A binder for this site on the YdhG-like domain-containing protein from Actinomycetota has to handle a chemically mixed surface. Tyrosine rings and aliphatic side chains lie among hydroxyls, basic residues and glycine-containing loops with accessible backbone. Covering the nonpolar parts is generally worthwhile, but any polar group that loses its water in the process needs a new hydrogen-bonding partner.

The target sequence is: MMTVDQYLDGAPEPQRSTLIRLRATLREILPDATEGISYGVPAFLVEGTPIAGYAYLKDSCTYYPHSGSVLPGLAAELESYQWSKGALRFPIDQPLPRALLARLVEARLRL

The starting design, a 94-residue minibinder, is: SLSEEEQKELLKALGKIAVKMAKVLGKEEEAKDIEKAYKTASFKFANLLYAIIPNYLAEVGDDEKKLKEMIKILKDTDHPVGKELLRFVEEMMQ

Structure prediction before any mutation:
């Protein structure tokens, strides 16, 4: 089974560095969560439930809220991003800001 | 950890799913690129496919016809990864 570290080691730059920064921010927001692979990509899990996931693509990175209601509920804060109900895209060299990540995680935890 | 043979079968399954979903979304050039890539790429390409497929599923939005087509692709897949990805669809509906 692939680990989160192995996943990130395989990522091209600048996505690798960007996702390492995102991961560090998520660790601060979710200090008691475990990390693992959900649906083939990294995720932070609380009691086995995925709360926040992320991945790289060729020309973007993606954040997965693991719910269809989190992103629509924050639509006003997502105007500068491409997103759908289950995925939020962000630039390969610009991680999601801490304040936005905190709100995404808080919204998922309330479900 | 997956054996080399299990990795090869998983990469093939993900590649086939991604090609079919790209076609559902009208992304013919992307479908051709994915088809060439998964047939010759190392297992590392599976990482990209694991991001591509959920993004295709999310891109469908409220288009019920395309969502049904995506679900059929996953159900028709010979590999257990199809059922894994169906759980992602269920999660997105919540």
């Amino acid at each position: 089974m692939m680990t989160v570290d192995q996943y990130l080691d395989g990522a091209p730059e600048p996505q690798r560095s960007t996702l390492i920064r995102l991961r560090a921010t998520l660790r601060e927001i979710l200090p008691d969560a475990t990390e693992g692979i959900s649906y083939g990509v990294p995720a932070f899990l609380v009691e086995g439930t995925p709360i926040a996931g992320y991945a790289y693509l060729k020309d973007s990175c993606t954040y997965y809220p693991h719910s269809g209601s989190v992103l629509p509920g924050l639509a006003a804060e997502l105007e500068s991003y491409q997103w759908s109900k289950g995925a939020l895209r962000f630039p390969i060299d610009q991680p999601l800001p801490r304040a936005l990540l905190a709100r995404l995680v808080e919204a998922r935890l309330r479900l | 950890s997956l054996s080399e043979e299990e990795q090869k079968e998983l990469l093939k399954a993900l590649g086939k799913i991604a090609v079919k979903m790209a076609k559902v979304l009208g992304k013919e050039e992307e479908a051709k690129d994915i088809e060439k890539a998964y047939k010759t790429a190392s297992f590392k390409f599976a990482n990209l496919l694991y991001a591509i497929i959920p993004n295709y599923l999310a891109e469908v939005g409220d288009d019920e016809k395309k969502l049904k087509e995506m679900i059929k692709i996953l159900k028709d897949t010979d590999h257990p990864v199809g059922k894994e990805l169906l759980r992602f669809v269920e999660e997105m509906m919540q």

All structures and outcomes here come from computational prediction and assessment of the interface, not from measurement.

The starting binder engages the target through helices 3 and 5. Helix 3 runs from target M2, Y7 and Y56, past L57 and Y64, to the loop around S84 and G86, while helix 5 gathers mostly around target Y39. Each candidate is made from the best design so far, the incumbent, and compared with it.

The first candidate combines A51Q in helix 3 with D62W in the following loop, and it ranks far lower. Binder A51 originally rests against target L57, with a backbone hydrogen bond to Y64, and binder D62 only grazes target K85. The mutant cannot be placed reliably on the target, so there are no new contacts to interpret, and this pair alone cannot say which mutation is responsible.

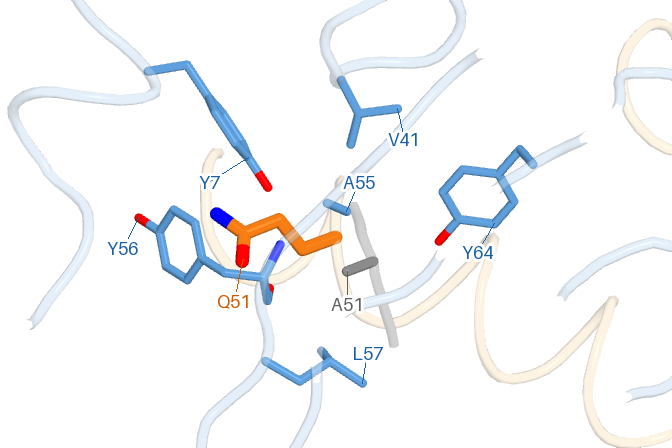
Binder mutation A51Q near target Y56, L57 and Y64, with the old side chain in gray, the new one in orange and target residues in blue. In every panel, a dashed line is a polar contact in that particular model; the text follows the consensus of the predictions, so the two can differ.

N55Q, a turn further along helix 3, is computed to be unfavorable. The asparagine hydrogen-bonds to target T62 and Y64, whereas the glutamine gives these up and lies against target R89. The amide is the same, so the likely trouble is reach: an extra methylene carries it past the hydroxyls.

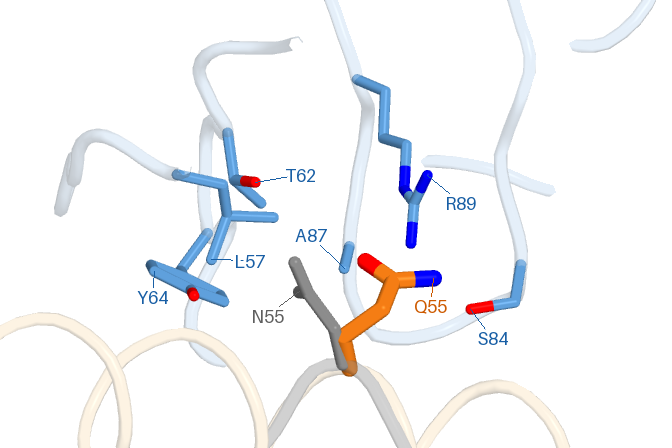
Binder mutation N55Q, with target T62, Y64 and R89.

I52M, also in helix 3, leaves the ranking essentially unchanged. The isoleucine brushes target L57, and the more flexible methionine makes fuller contact with it. That added contact brings no predicted advantage, and the starting design remains the incumbent.

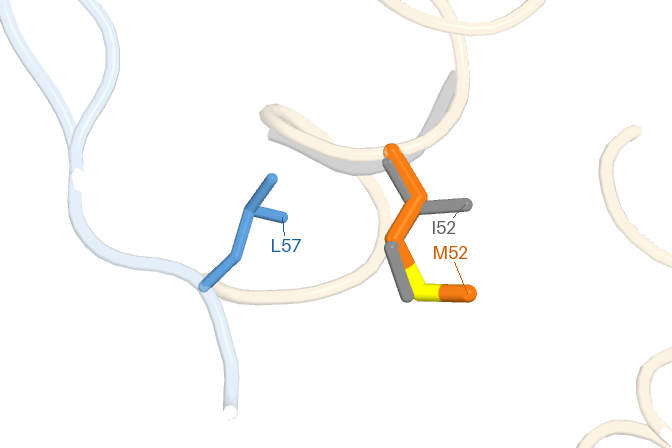
Binder mutation I52M beside target L57.

A58S, toward the end of helix 3, gives a large predicted gain. The alanine sits against target G86 and has a backbone hydrogen bond with S84. In this model the serine keeps the G86 contact without that bond, and binder D62 forms a salt bridge with target K85. A small hydroxyl plausibly suits a loop rich in accessible polar groups, although the benefit may partly come through the new charge pair. A58S is carried forward.

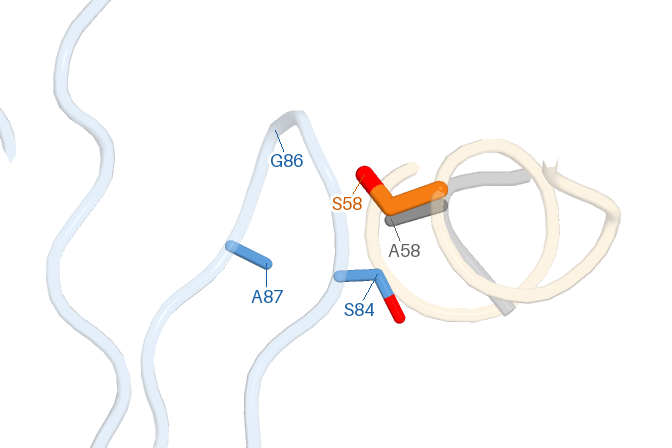
Binder mutation A58S, with target S84, G86 and A87.

E91S in helix 5 makes a poorer predicted binder than this new incumbent. The glutamate lies against target Y39 and H66 and hydrogen-bonds to each. Serine only skims target H66, S67 and G68, so it appears too short to do the same work.

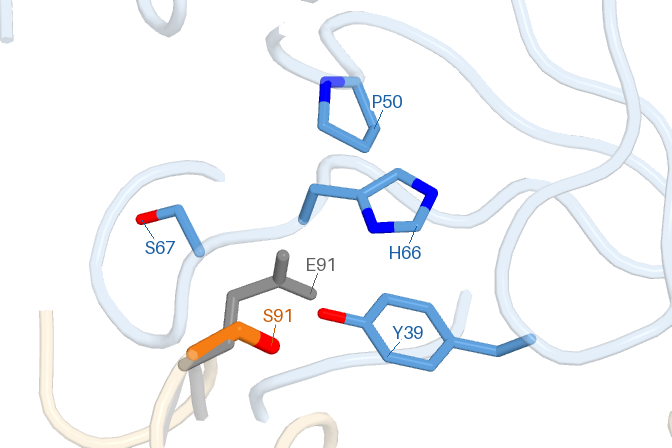
Binder mutation E91S, with target Y39, H66 and S67.

Pairing E84F with M92S, both in helix 5, is predicted to destabilize the complex severely. In the incumbent, binder E84 touches target Y39, and binder M92 covers target K85 and G86. No dependable binding arrangement emerges for the mutant. A bulky ring might crowd Y39, or serine might leave the loop uncovered, but the two effects cannot be separated.

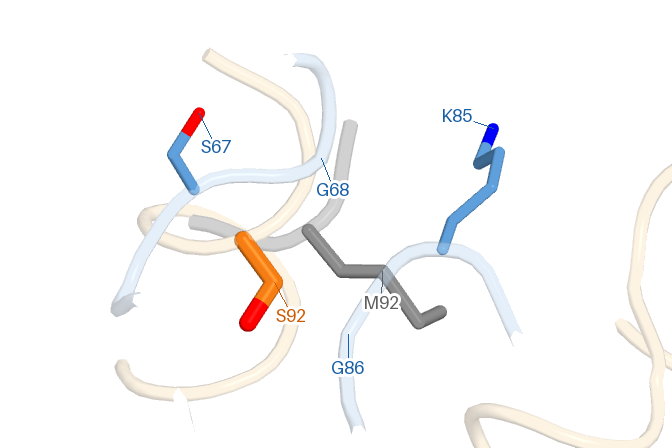
Binder mutation M92S, with the variant overlaid on the earlier design's pose, near target K85 and G86.

N47D in helix 3 is computed to be about neutral. The asparagine contacts target M2 and Y7 and hydrogen-bonds to Y56, while the aspartate retains only Y7. This suggests that the bond to target Y56 contributes little on balance. The incumbent keeps N47.

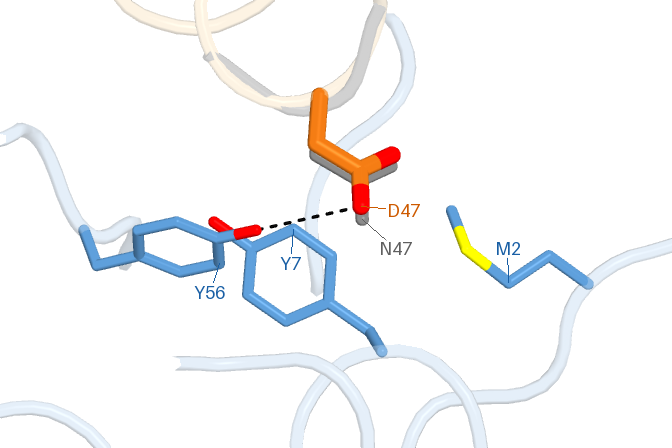
Binder mutation N47D, with target M2, Y7 and Y56.

The candidate carrying L48D in helix 3 and F88L in helix 5 ranks lower. Binder position 48 keeps target L57 but loses Y56, and position 88 keeps target Y39 but loses Y64. Elsewhere, binder N47 loses its hydrogen bond to target Y56, and binder R87 and E91 no longer pack against target Y39. A carboxylate beside a leucine and the removal of a ring between two tyrosines are both plausible costs, though neither is tested alone.

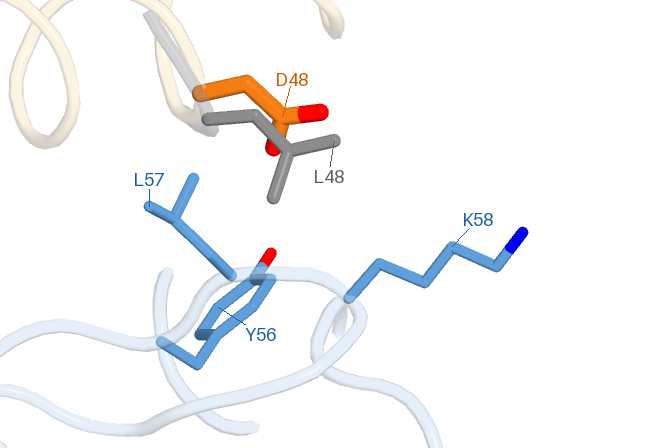
Binder mutation L48D, with target Y56, L57 and K58.

F88N together with E91A in helix 5 is a large predicted loss. These mutations remove the ring that spans target Y39 and Y64 and the carboxylate that bonds to target Y39 and H66. The prediction no longer settles on a trustworthy complex. That fits an important role for this patch, without showing how the cost divides between the two.

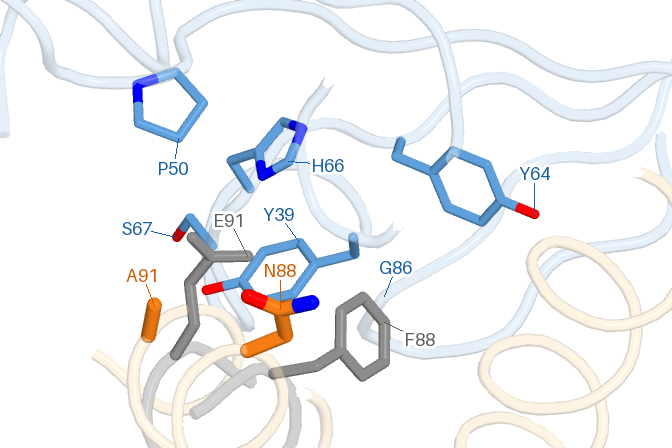
Binder mutations F88N and E91A, with the variant overlaid on the earlier design's pose, near target Y39, Y64 and H66.

Combining L2P, in the binder's N-terminal loop, with E91Q is computed to be unfavorable. Binder L2 has no consistent target contact, and the proline just reaches target M1. The glutamine preserves the glutamate's packing and hydrogen bonds with target Y39 and H66, so the contacts do not explain the result. Either the lost charge or the proline's backbone constraint could be involved.

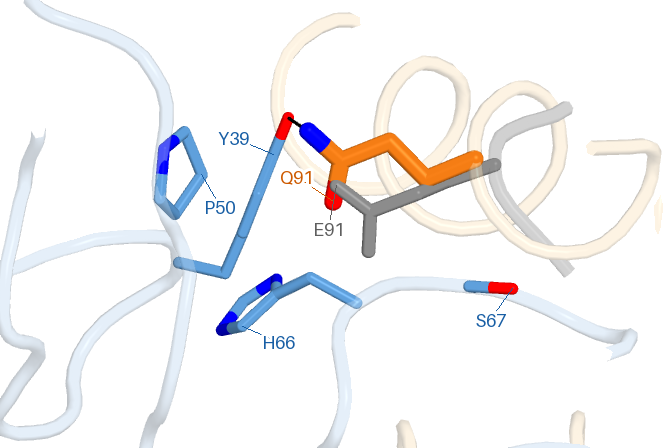
Binder mutation E91Q, with target Y39, P50 and H66.

G61A, at the end of helix 3, is predicted to stabilize the complex. Glycine makes no lasting contact there, but the alanine methyl meets target K85, and binder N47 gains packing against target Y56. Lysine has a long hydrocarbon stem that a methyl can cover, and alanine favors a helix more than glycine does, so either effect may contribute. G61A joins A58S in the incumbent.

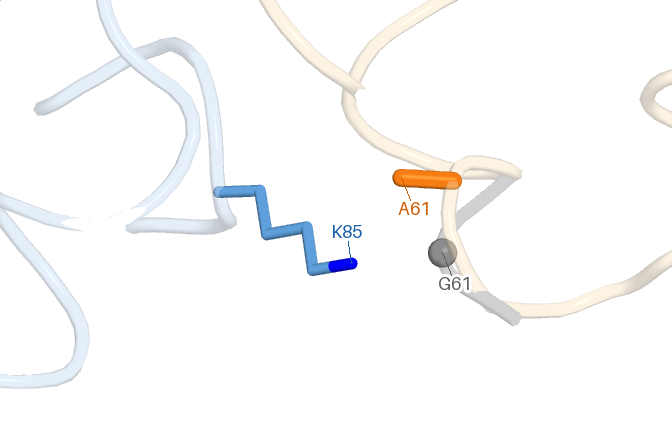
Binder mutation G61A beside target K85.

With A51P, the design is a poorer predicted binder. The incumbent's alanine touches target L57, and proline adds target V41 and A55 plus a backbone hydrogen bond to Y64, while binder N47 loses its packing on target Y56. The richer local contacts do not account for the loss. Proline lacks the backbone NH that a helix normally uses, so strain within helix 3 is a reasonable guess.

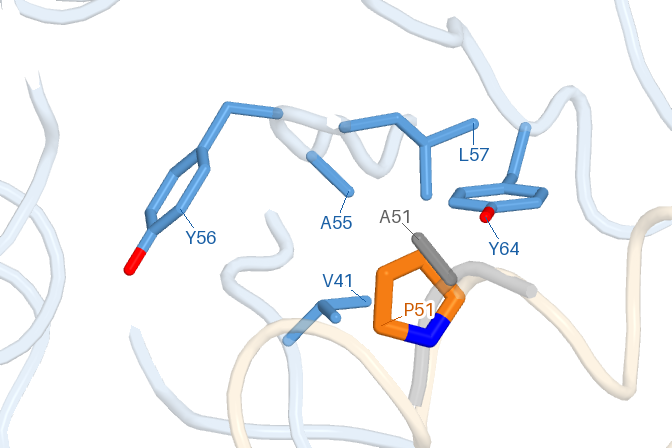
Binder mutation A51P, with target V41, A55, L57 and Y64.

N55H ranks far below the incumbent. The asparagine's hydrogen bonds to target T62 and Y64 give way to contacts with L57 and R89, including a hydrogen bond to the arginine. Binder M93 picks up target K85, but binder N47 loses its packing on target Y56, and binder S58 loses the hydrogen bonds it makes in the incumbent to the backbone of target G86 and A87. As with glutamine, a larger side chain trades the hydroxyls for R89, and here it seems to disturb the next helical turn too.

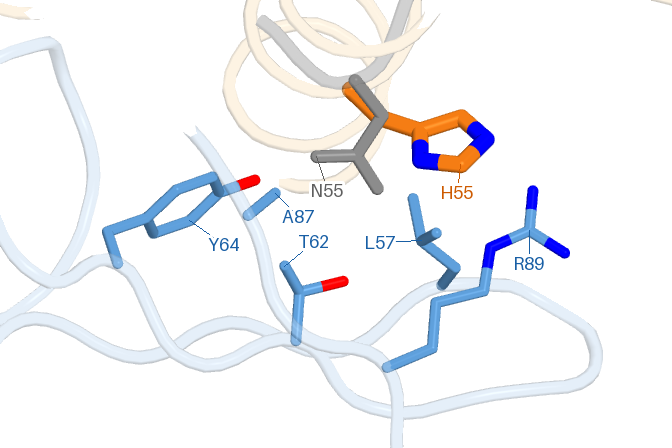
Binder mutation N55H, with target L57, T62, Y64 and R89.

A51Q on its own is computed to be strongly unfavorable. The glutamine leaves target L57 for Y7 and Y56, hydrogen-bonding to the latter. Binder N47 in turn loses its contact with target Y7 and its bond to Y56, and binder K44 comes away from target G10. New contacts from binder N55 to target L57 and R89, and a backbone hydrogen bond between binder E91 and target G68, do not compensate. The side chain probably cannot fit where alanine sits and forces the interface to rearrange, which may also account for the first candidate's result.

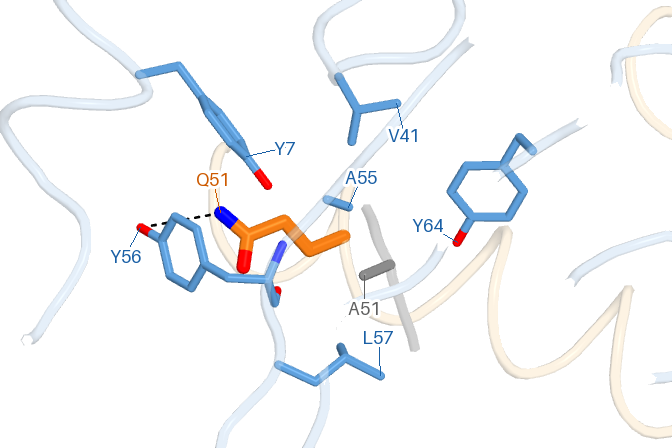
Binder mutation A51Q, with target Y7, Y56 and L57.

Y50F in helix 3 brings neither a clear predicted gain nor a loss. Both rings lie against target Y39 and G40, suggesting that the ring supplies the contact and the hydroxyl is dispensable. The incumbent retains its tyrosine.

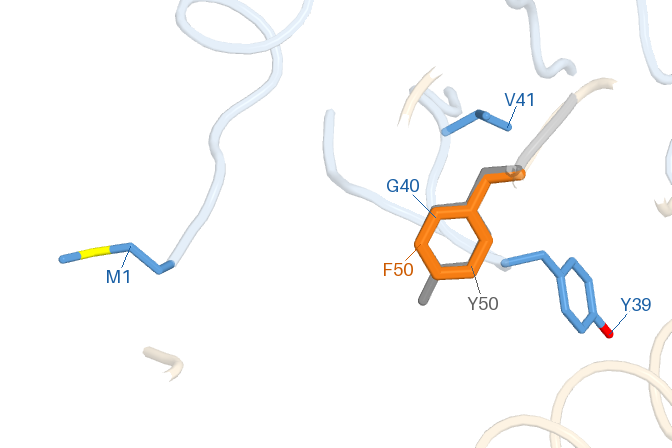
Binder mutation Y50F, with target Y39 and G40.

P54M in helix 3, accompanied by M70V in helix 4, ranks higher. The proline touches only target Y64, whereas methionine extends across Y39, V41 and Y64. Binder position 70 has no persistent target contact before or after. Binder N55 gains packing on target Y64, and binder F88 gains a backbone hydrogen bond with target Y39. Binder N47 exchanges its contacts with target Y56 for a hydrogen bond to the G40 backbone, and binder K44 leaves target G10. Filling a nonpolar patch while removing a helical proline is the likelier explanation, but an indirect contribution from M70V cannot be excluded. Both mutations are kept.

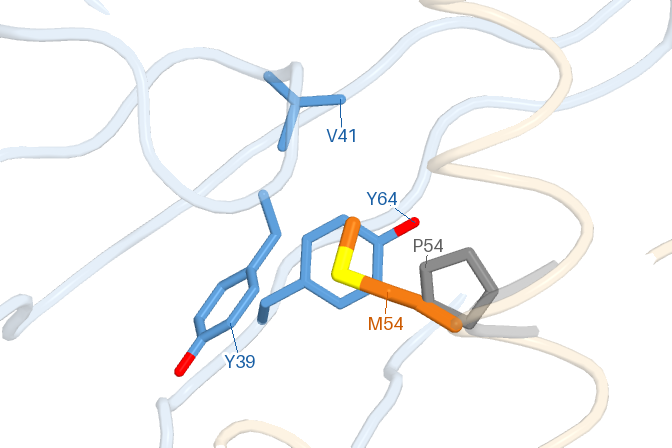
Binder mutation P54M, with target Y39, V41 and Y64.

The best design overall carries P54M, A58S, G61A and M70V. It is a far better predicted binder than the start, and its interface is modelled with confidence.

Its sequence is: SLSEEEQKELLKALGKIAVKMAKVLGKEEEAKDIEKAYKTASFKFANLLYAIIMNYLSEVADDEKKLKEVIKILKDTDHPVGKELLRFVEEMMQ

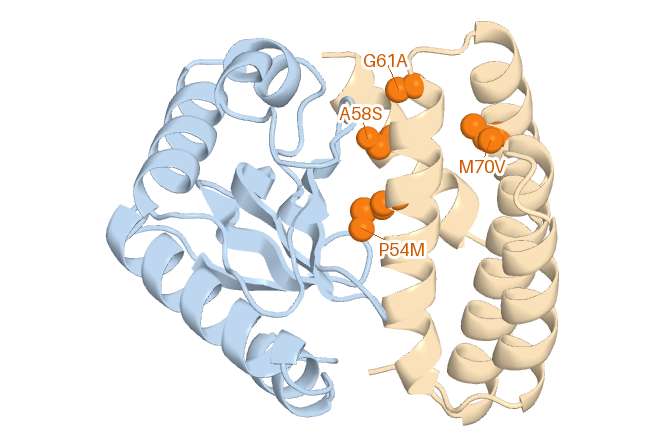
The whole final complex, with the target in pale blue, the binder in pale orange and the side chains that differ from the start as orange spheres.

What the predictions favor against this target is nonpolar cover over its Y39, V41 and Y64, bordered by polar groups of matching length. Binder M54 and F88 provide that cover, although the evidence for each comes from paired mutations, and either tyrosine or phenylalanine serves at binder position 50. Binder position 55 favors asparagine, which reaches target T62 and Y64. Position 91 favors glutamate over serine for reaching target Y39 and H66, with glutamine unresolved.

At the target's S84 to A87 loop, the predictions favor small residues that fit closely. In the final model, binder S58 hydrogen-bonds to target S84 and the backbone of G86 and A87, binder A61 rests on target K85, and binder D62 pairs with that lysine's charge. Binder positions 47 and 52 tolerate the conservative changes tried, while L48, E84 and M92 are sensible to retain because the pairs that alter them rank lower.

The models argue against glutamine or proline in place of binder A51, larger side chains at 55, and trimming the helix 5 residues around target Y39 and H66. Extra contacts are not enough to improve predicted binding when they come at the apparent expense of helix geometry or the hydrogen bonds at the center of the site.